Designing a minibinder against the Helicobacter chaperone ClpB

Target sequence: MNYGLVMELQMIKVIFLEEQAKNAKRISQLDKAIRLCVSQEDAKGAKATRMEQAEYLKWDNLCNRMLMILNRKIRRLGEKDNG

Starting binder: MRRLSSAERARQRPRPRRAIERLLRLEGGVSADDFSDAAIETAILDVADDLRENFDGDEEAYADAFWDRLVERLRAAA

Computed backbone of the complex, before any changes:
């Protein structure tokens, strides 16, 4: 019955899943960069890199909340279809 | 670190920002253009805090309540 709406919600969900994959990769790269700064005794570089990573972690949290909402809305539409 | 405007953040993450705007219009009747990213993040955190202390339903009811409270808070802040 609401197949158009389910499709739109799933397309929105795909966008957040793709963004999470990009964020996970950047968070991992920044973690490696932090470890390199630490091994080189570059405390200033480590701190700056941790601050950058914190912004990606905040964004990842937002993506998780949006995905939680989307998953619930899609599930409810499937339950309405008895199905 | 300089704060970015909503337009500057949209240029940095255009697909997810447009997806948030679309979802808010489609399911909440809210224009996200009225809000900074920080305002949206704060609203999400505030709703999570409210529900953590005042919620007694299952996970599915929690997600519904979270969405309803988020939309309500954003409408009140517009």
């Amino acid at each position: 019955m609401n197949y158009g709406l389910v499709m739109e919600l799933q397309m929105i969900k795909v966008i957040f899943l793709e963004e999470q994959a990009k964020n996970a990769k950047r968070i991992s790269q920044l973690d490696k960069a932090i470890r390199l700064c630490v091994s080189q005794e570059d405390a200033k570089g480590a701190k700056a890199t941790r601050m950058e990573q914190a912004e990606y972690l905040k964004w990842d949290n937002l993506c998780n909340r949006m995905l939680m909402i989307l998953n619930r809305k899609i599930r409810r539409l499937g339950e309405k279809d008895n199905g | 670190m300089r704060r970015l405007s909503s337009a500057e953040r949209a240029r940095q993450r255009p697909r997810p920002r447009r997806a948030i705007e679309r979802l808010l219009r489609l399911e909440g009747g809210v224009s996200a253009d009225d809000f900074s990213d920080a305002a949206i993040e704060t609203a999400i955190l505030d709703v999570a805090d409210d529900l953590r202390e005042n919620f007694d339903g299952d996970e599915e009811a929690y997600a519904d309540a979270f969405w309803d409270r988020l939309v309500e808070r954003l409408r009140a802040a517009a």

Every verdict on binding came from a predicted interface, so structures and outcomes alike were computed rather than measured.

Step 1. Replacing binder alanine 19 with tryptophan seemed to diminish predicted affinity. Ala19, in the binder's second helix, had rested against target Ile15 and Phe16, whereas the variant could not be placed on the target with confidence. A methyl group fits where helices approach closely, and the large indole ring probably lacked room. The starting design remained the current lead.

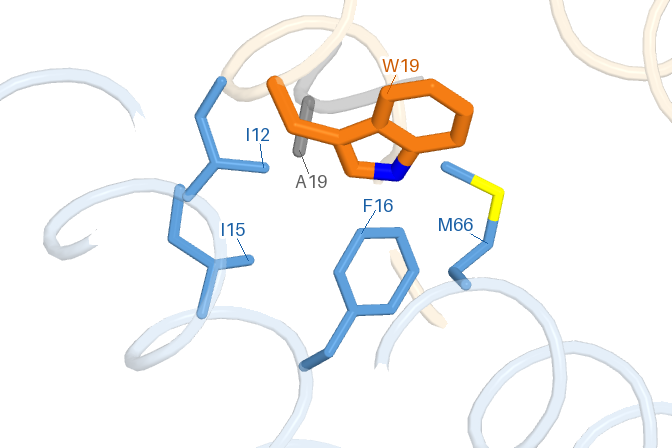
Binder alanine 19 to tryptophan near target Ile12, Ile15, Phe16 and Met66, with the old side chain gray, the new one orange and target residues blue. These views use one predicted model apiece and draw its polar contacts as dashes; the text goes by what most predictions agree on, which may be fewer bonds.

Step 2. For binder alanine 63 to glutamate, the predicted binding outcome was a loss against the current lead. Ala63, in the fourth helix, had touched target Arg72. An acid might seem a natural partner for arginine, but no reliable complex emerged. Possibly the longer, charged side chain fitted poorly beside the binder's Glu60 and Asp64, which already paired with that arginine.

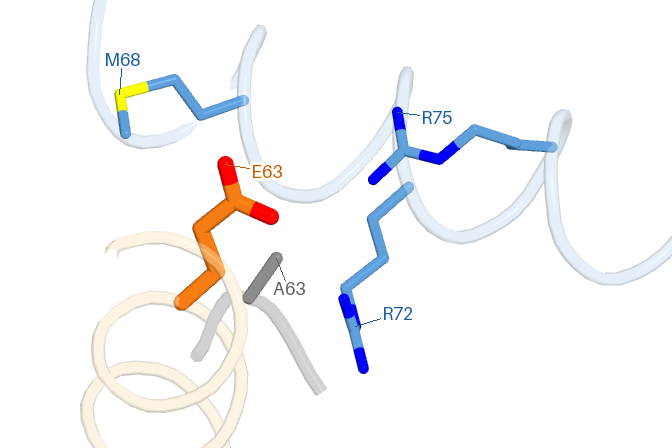
Binder alanine 63 to glutamate, with target Met68, Arg72 and Arg75.

Step 3. With binder leucine 70 changed to phenylalanine, interaction with the target was predicted to be favoured. Neither side chain made steady contact with the target from this fourth-helix position, so direct contacts did not explain the gain. The binder's pose shifted, perhaps because the ring altered how its own helices fitted together. This variant became the current lead, and Phe70 was carried forward.

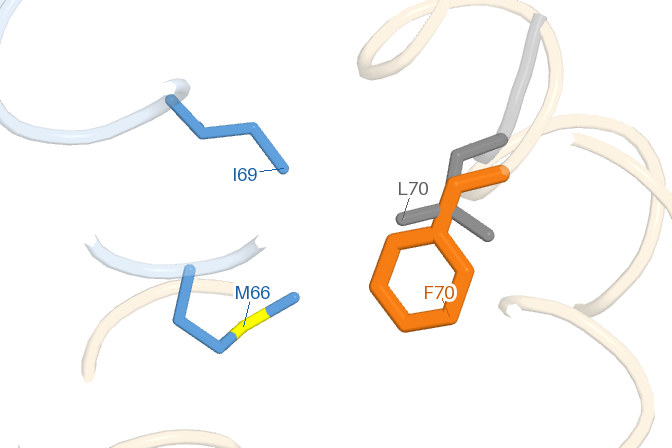
Binder leucine 70 to phenylalanine, with target Met66 and Ile69.

Step 4. Four binder replacements came together: arginine 15 to glutamate, glutamate 27 to asparagine, isoleucine 44 to leucine and glutamate 60 to aspartate. The modelled variant performed far worse than the current lead and had no dependable pose. Arg15 had formed a salt bridge with target Glu18, Glu27 with target Lys73, and Glu60 with target Arg72 and Arg75, while Ile44 had lain against target Leu62 and Arg65. Reversing, removing and shortening charged groups could each have hurt, but their effects could not be separated.

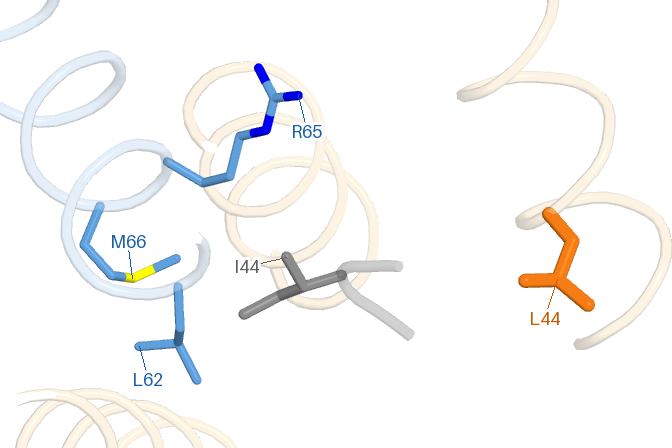
Binder isoleucine 44 to leucine, laid onto the earlier pose, with target Leu62, Arg65 and Met66.

Step 5. The variant with binder alanine 63 changed to threonine was compared with the current lead, and its predicted binding was judged worse. Ala63 had nestled against target Met68 and Arg72, but with threonine the binder's placement became uncertain. Even a small branched side chain appeared hard to accommodate with the rest of this design unchanged.

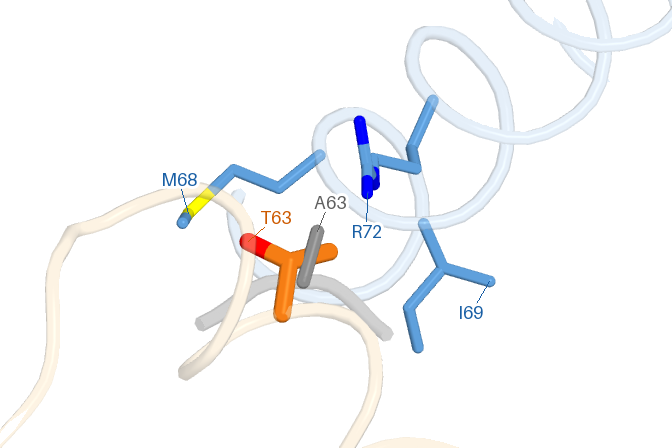
Binder alanine 63 to threonine, with target Met68, Ile69 and Arg72.

Step 6. Changing binder proline 16 to leucine seemed to leave predicted affinity intact. Pro16, early in the second helix, had touched target Glu19 and Trp59. Leucine kept both and reached target Phe16 and Cys63, while binder Ser6, Ala7 and Ala10 picked up target Glu52, Met51 and Glu55, respectively. The wider contact brought no clear advantage, and the current lead kept its proline.

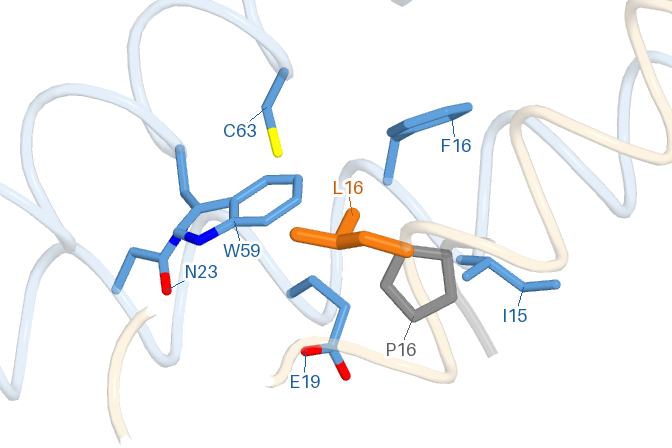
Binder proline 16 to leucine, with target Phe16, Glu19, Trp59 and Cys63 among the residues drawn.

Step 7. For binder aspartate 64 to methionine, the computed result was a loss in binding relative to the current lead. From the fourth helix, Asp64 had made salt bridges with target Arg72 and Arg76. Methionine has no charge to offer them, which may explain why the variant found no convincing position.

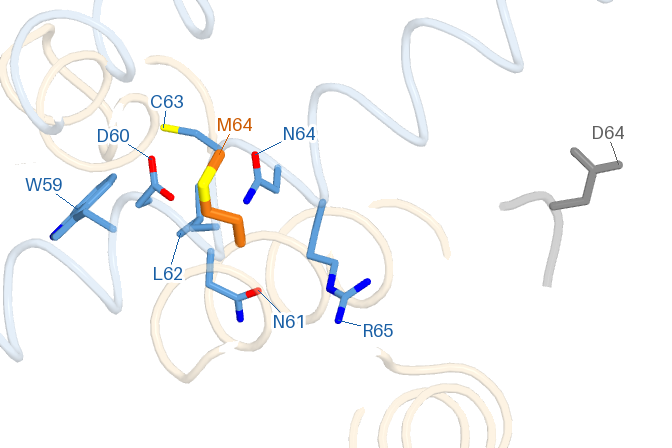
Binder aspartate 64 to methionine, laid onto the earlier pose, with target Trp59 through Arg65.

Step 8. Under the replacement of binder glutamate 60 by arginine, interaction with the target was predicted to be disfavoured. Glu60 had paired with target Arg72 and Arg75, though it also lay near the like-charged target Glu79. The variant's pose was unresolved. Putting a positive charge before two arginines probably cost more than relieving that repulsion could repay.

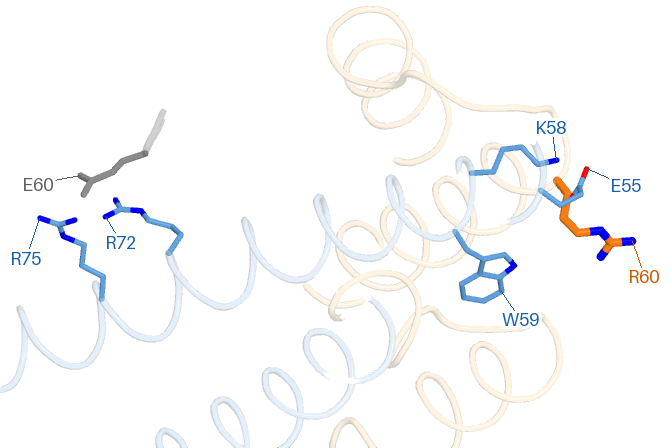
Binder glutamate 60 to arginine, laid onto the earlier pose, with target Glu55, Lys58, Trp59, Arg72 and Arg75.

Step 9. This step combined binder arginine 13 to alanine, arginine 15 to glutamate, isoleucine 20 to leucine and leucine 45 to glutamate. In the prediction it fared far worse than the current lead, yielding no trustworthy complex. Arg13, in a loop, had paired with target Glu19 and touched target Trp59. Ile20 had met target Phe16 and Met66, and Leu45 had only grazed target Asn61. Losing both arginines beside the target's glutamates was a plausible cause, though no replacement was isolated.

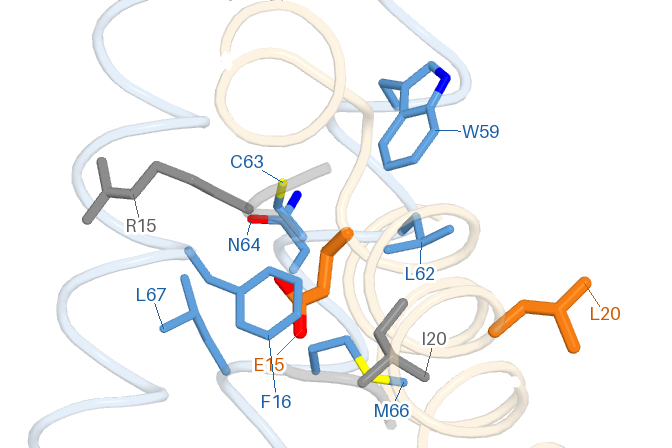
Binder isoleucine 20 to leucine and arginine 15 to glutamate, laid onto the earlier pose, with target residues including Phe16, Trp59, Leu62 and Met66.

Step 10. A variant carrying binder alanine 10 to isoleucine, arginine 15 to methionine, alanine 19 to arginine and aspartate 64 to tyrosine was assessed against the current lead. Its predicted binding was judged far worse, and its placement was unreliable. Ala10 had had no steady partner, but the other changes removed the charges facing target Glu18, Arg72 and Arg76 and put a long, charged side chain where Ala19 had met target Ile15 and Phe16. Several of these may have contributed.

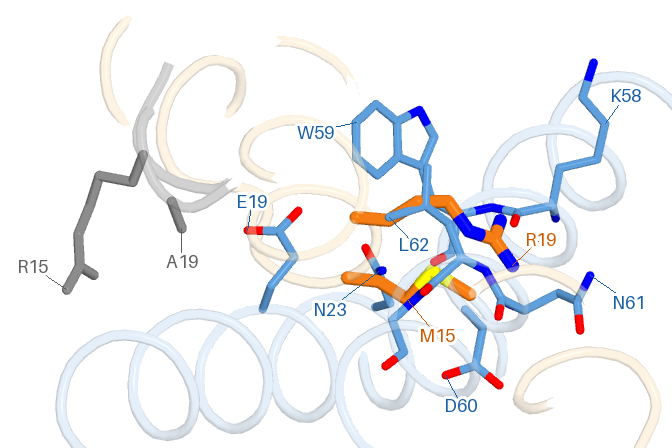
Binder alanine 19 to arginine and arginine 15 to methionine, laid onto the earlier pose, with target residues including Glu19, Asn23, Trp59 and Leu62.

Step 11. Together, binder arginine 13 to methionine, glutamate 27 to tryptophan, tyrosine 62 to leucine and alanine 63 to methionine seemed to diminish predicted affinity greatly. No well-defined complex remained. The set removed the charges that had paired with target Glu19 and Lys73 and reshaped both side chains touching target Met68. Added hydrophobic surface apparently did not compensate, although the loss could not be assigned to one position.

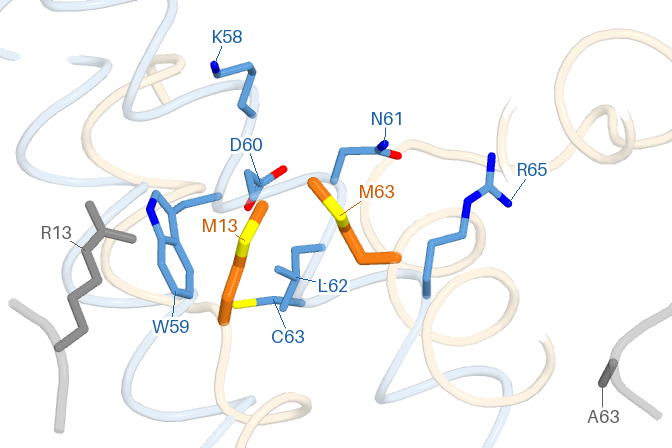
Binder arginine 13 to methionine and alanine 63 to methionine, laid onto the earlier pose, with target Lys58 through Cys63 and Arg65.

Step 12. For binder leucine 23 to methionine, glutamate 27 to aspartate, glutamate 41 to aspartate and tyrosine 62 to histidine, the predicted outcome was a large loss against the current lead. Leu23 had contacted target Leu70 and Lys73, Tyr62 had touched target Met68, and Glu27 and Glu41 had paired with target Lys73 and Lys58, respectively. Both acids kept their charge, yet the pose became uncertain. Reach and shape may have mattered, but which change was responsible stayed unknown.

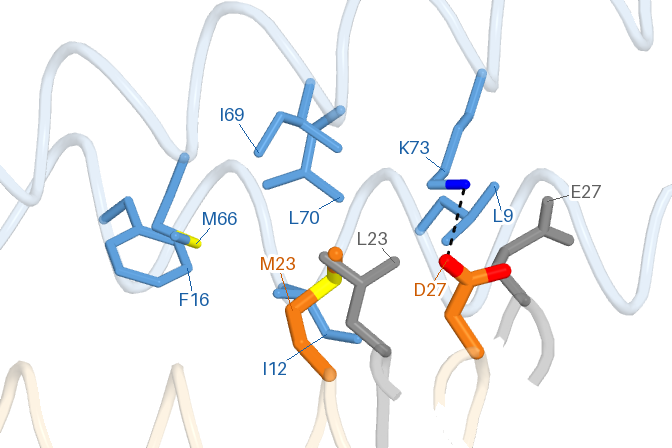
Binder leucine 23 to methionine and glutamate 27 to aspartate, with target residues including Leu9, Ile12, Leu70 and Lys73.

Step 13. With binder aspartate 64 changed to alanine, interaction was predicted to be strongly disfavoured. Alanine could not replace the salt bridges to target Arg72 and Arg76, and the binder had no settled placement. Since a small neutral residue lost ground as the longer methionine had, the missing carboxylate was a likelier explanation than crowding.

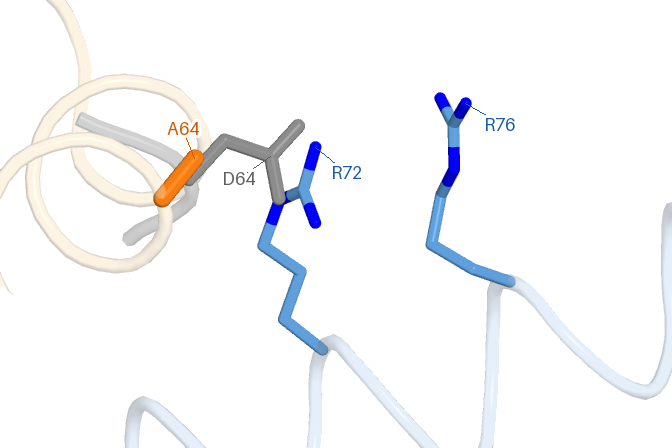
Binder aspartate 64 to alanine, with target Arg72 and Arg76.

Step 14. Against the target, the variant with binder tyrosine 62 changed to tryptophan was modelled as performing far worse than the current lead. Tyr62, in the fourth helix, had leaned on target Met68, and the variant gave no credible pose. Tryptophan is also aromatic, but is larger and lacks the hydroxyl. The lone earlier contact did not explain so large a loss.

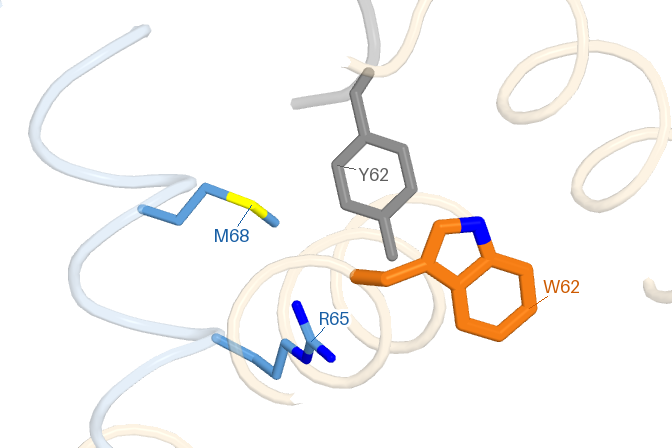
Binder tyrosine 62 to tryptophan, laid onto the earlier pose, with target Arg65 and Met68.

Step 15. Binder arginine 15 to alanine was weighed against the current lead, and its computed binding was judged worse. Arg15, in the second helix, had lain along target Ile15 and paired with target Glu18. Alanine only brushed Ile15 and made no salt bridge, and a new contact between binder Pro16 and target Phe16 did not make up the difference. Arginine probably suited this site by offering both a hydrocarbon stem and a positive tip.

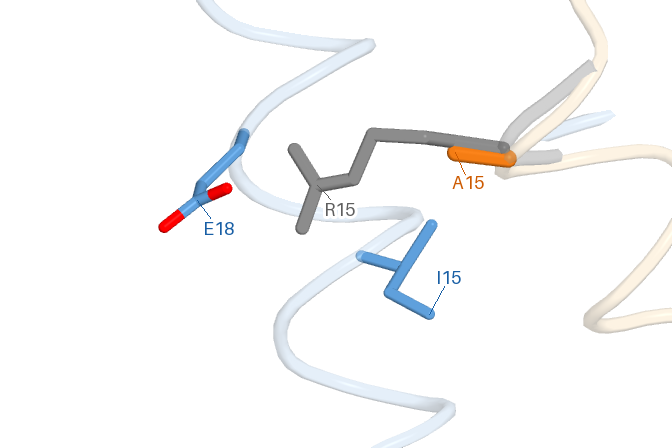
Binder arginine 15 to alanine, with target Ile15 and Glu18.

Step 16. Replacing binder alanine 10 with isoleucine seemed to lower predicted affinity. Ala10, in the first helix, had made no steady contact, whereas isoleucine reached target Trp59. The contacts therefore did not explain the loss, and an extra hydrophobic contact was no guarantee of improvement.

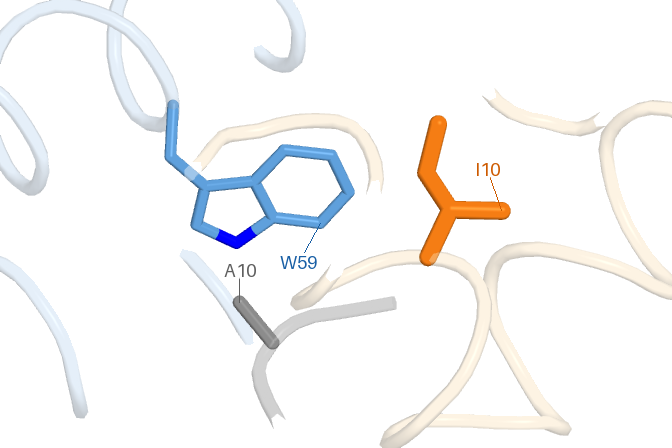
Binder alanine 10 to isoleucine beside target Trp59, with the old binder laid onto the new pose.

Step 17. For binder leucine 23 to isoleucine, the predicted binding outcome was a large loss relative to the current lead. Leu23, in the second helix, had fitted against target Leu70 and Lys73, but its isomer left the complex poorly defined. Isoleucine branches closer to the backbone, so this site probably depended on shape as well as hydrophobicity.

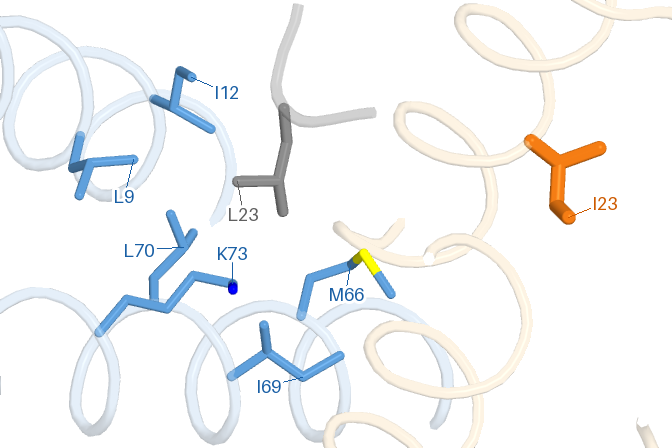
Binder leucine 23 to isoleucine, laid onto the earlier pose, with target residues including Ile12, Ile69, Leu70 and Lys73.

Step 18. Under the replacement of binder aspartate 64 by leucine, interaction was expected to be strongly disfavoured. The prediction again offered no firm placement. Leucine branches at the same carbon as aspartate but cannot form salt bridges with target Arg72 and Arg76, which strengthened the inference that this position needed its negative charge.

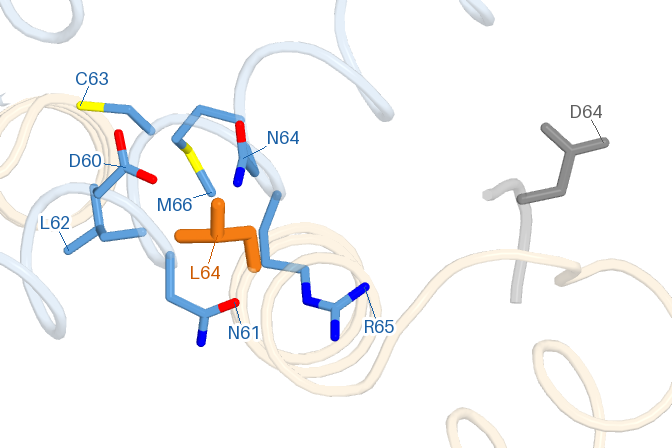
Binder aspartate 64 to leucine, laid onto the earlier pose, with target Asp60 through Met66.

Step 19. This variant carried binder isoleucine 20 to leucine, isoleucine 40 to leucine, glutamate 41 to leucine and alanine 63 to threonine. It was predicted to perform far better than the current lead and took its place. In the third helix, Leu41 exchanged a salt bridge with target Lys58 for nonpolar contact with target Lys58, Trp59 and Leu62, while position 40 still had no steady partner. Leu20 kept target Met66 and traded target Phe16 for Leu62. Thr63 added target Ile69 to its contacts with Met68 and Arg72. Elsewhere, binder Pro14 and Arg15 took over target Trp59 and Glu19, respectively, from binder Arg13, and binder Tyr62 left target Met68. Better coverage of the hydrophobic patch may have driven the gain, but no single replacement could be credited. Thr63 had lost ground alone and Leu20 had appeared in a losing set, so context probably mattered.

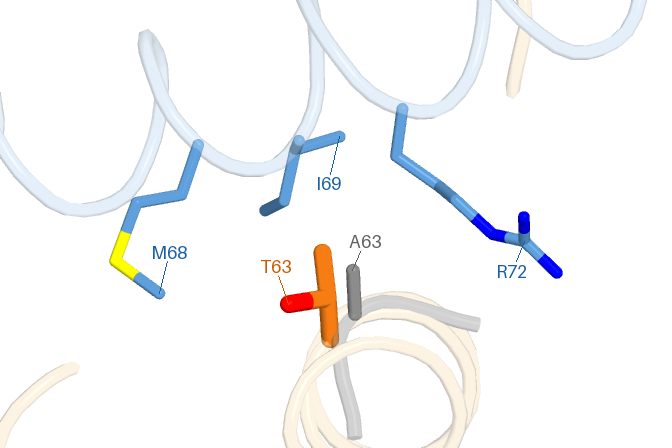
Binder alanine 63 to threonine, with target Met68, Ile69 and Arg72.

The design from step 19 was the best overall, with a confidently modelled interface and predicted binding far better than the start. It retained the binder replacements Leu20, Leu40, Leu41, Thr63 and Phe70.

Final binder: MRRLSSAERARQRPRPRRALERLLRLEGGVSADDFSDAALLTAILDVADDLRENFDGDEEAYTDAFWDRFVERLRAAA

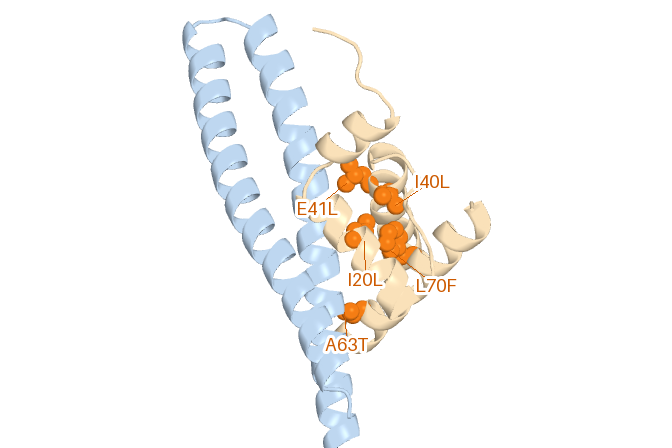
The whole final complex, with the target pale blue, the binder pale orange and side chains that differ from the start as orange spheres.

The predictions favoured closely fitted nonpolar side chains over the target's helices. Binder Ala19 suited target Ile15 and Phe16 better than tryptophan did, and binder Leu23, which ended against target Ile12 and Leu70, was much preferred to isoleucine. In the best model, binder Leu20, Leu41 and Ile44 converged on target Leu62, with Leu41 also covering Trp59, while binder Phe66 and Trp67 flanked target Ile69. Phenylalanine was favoured at binder position 70, apparently indirectly.

Around this core, the predictions favoured complementary charges: binder Arg15 facing target Glu18 and Glu19, binder Glu60 facing target Arg72 and Arg75, and binder Asp64 facing target Arg72. Binder Arg22 and Glu27 also paired with target Glu8 and Lys73, respectively, though neither was changed alone. Binder position 62 favoured tyrosine, which ended hydrogen-bonded to target Arg65, and position 63 held small residues, with threonine succeeding only alongside other replacements. The changes to avoid, on these predictions, were neutralising binder positions 15 or 64, reversing the charge at 60, adding great bulk at 19 or 62, and treating similar side chains as interchangeable.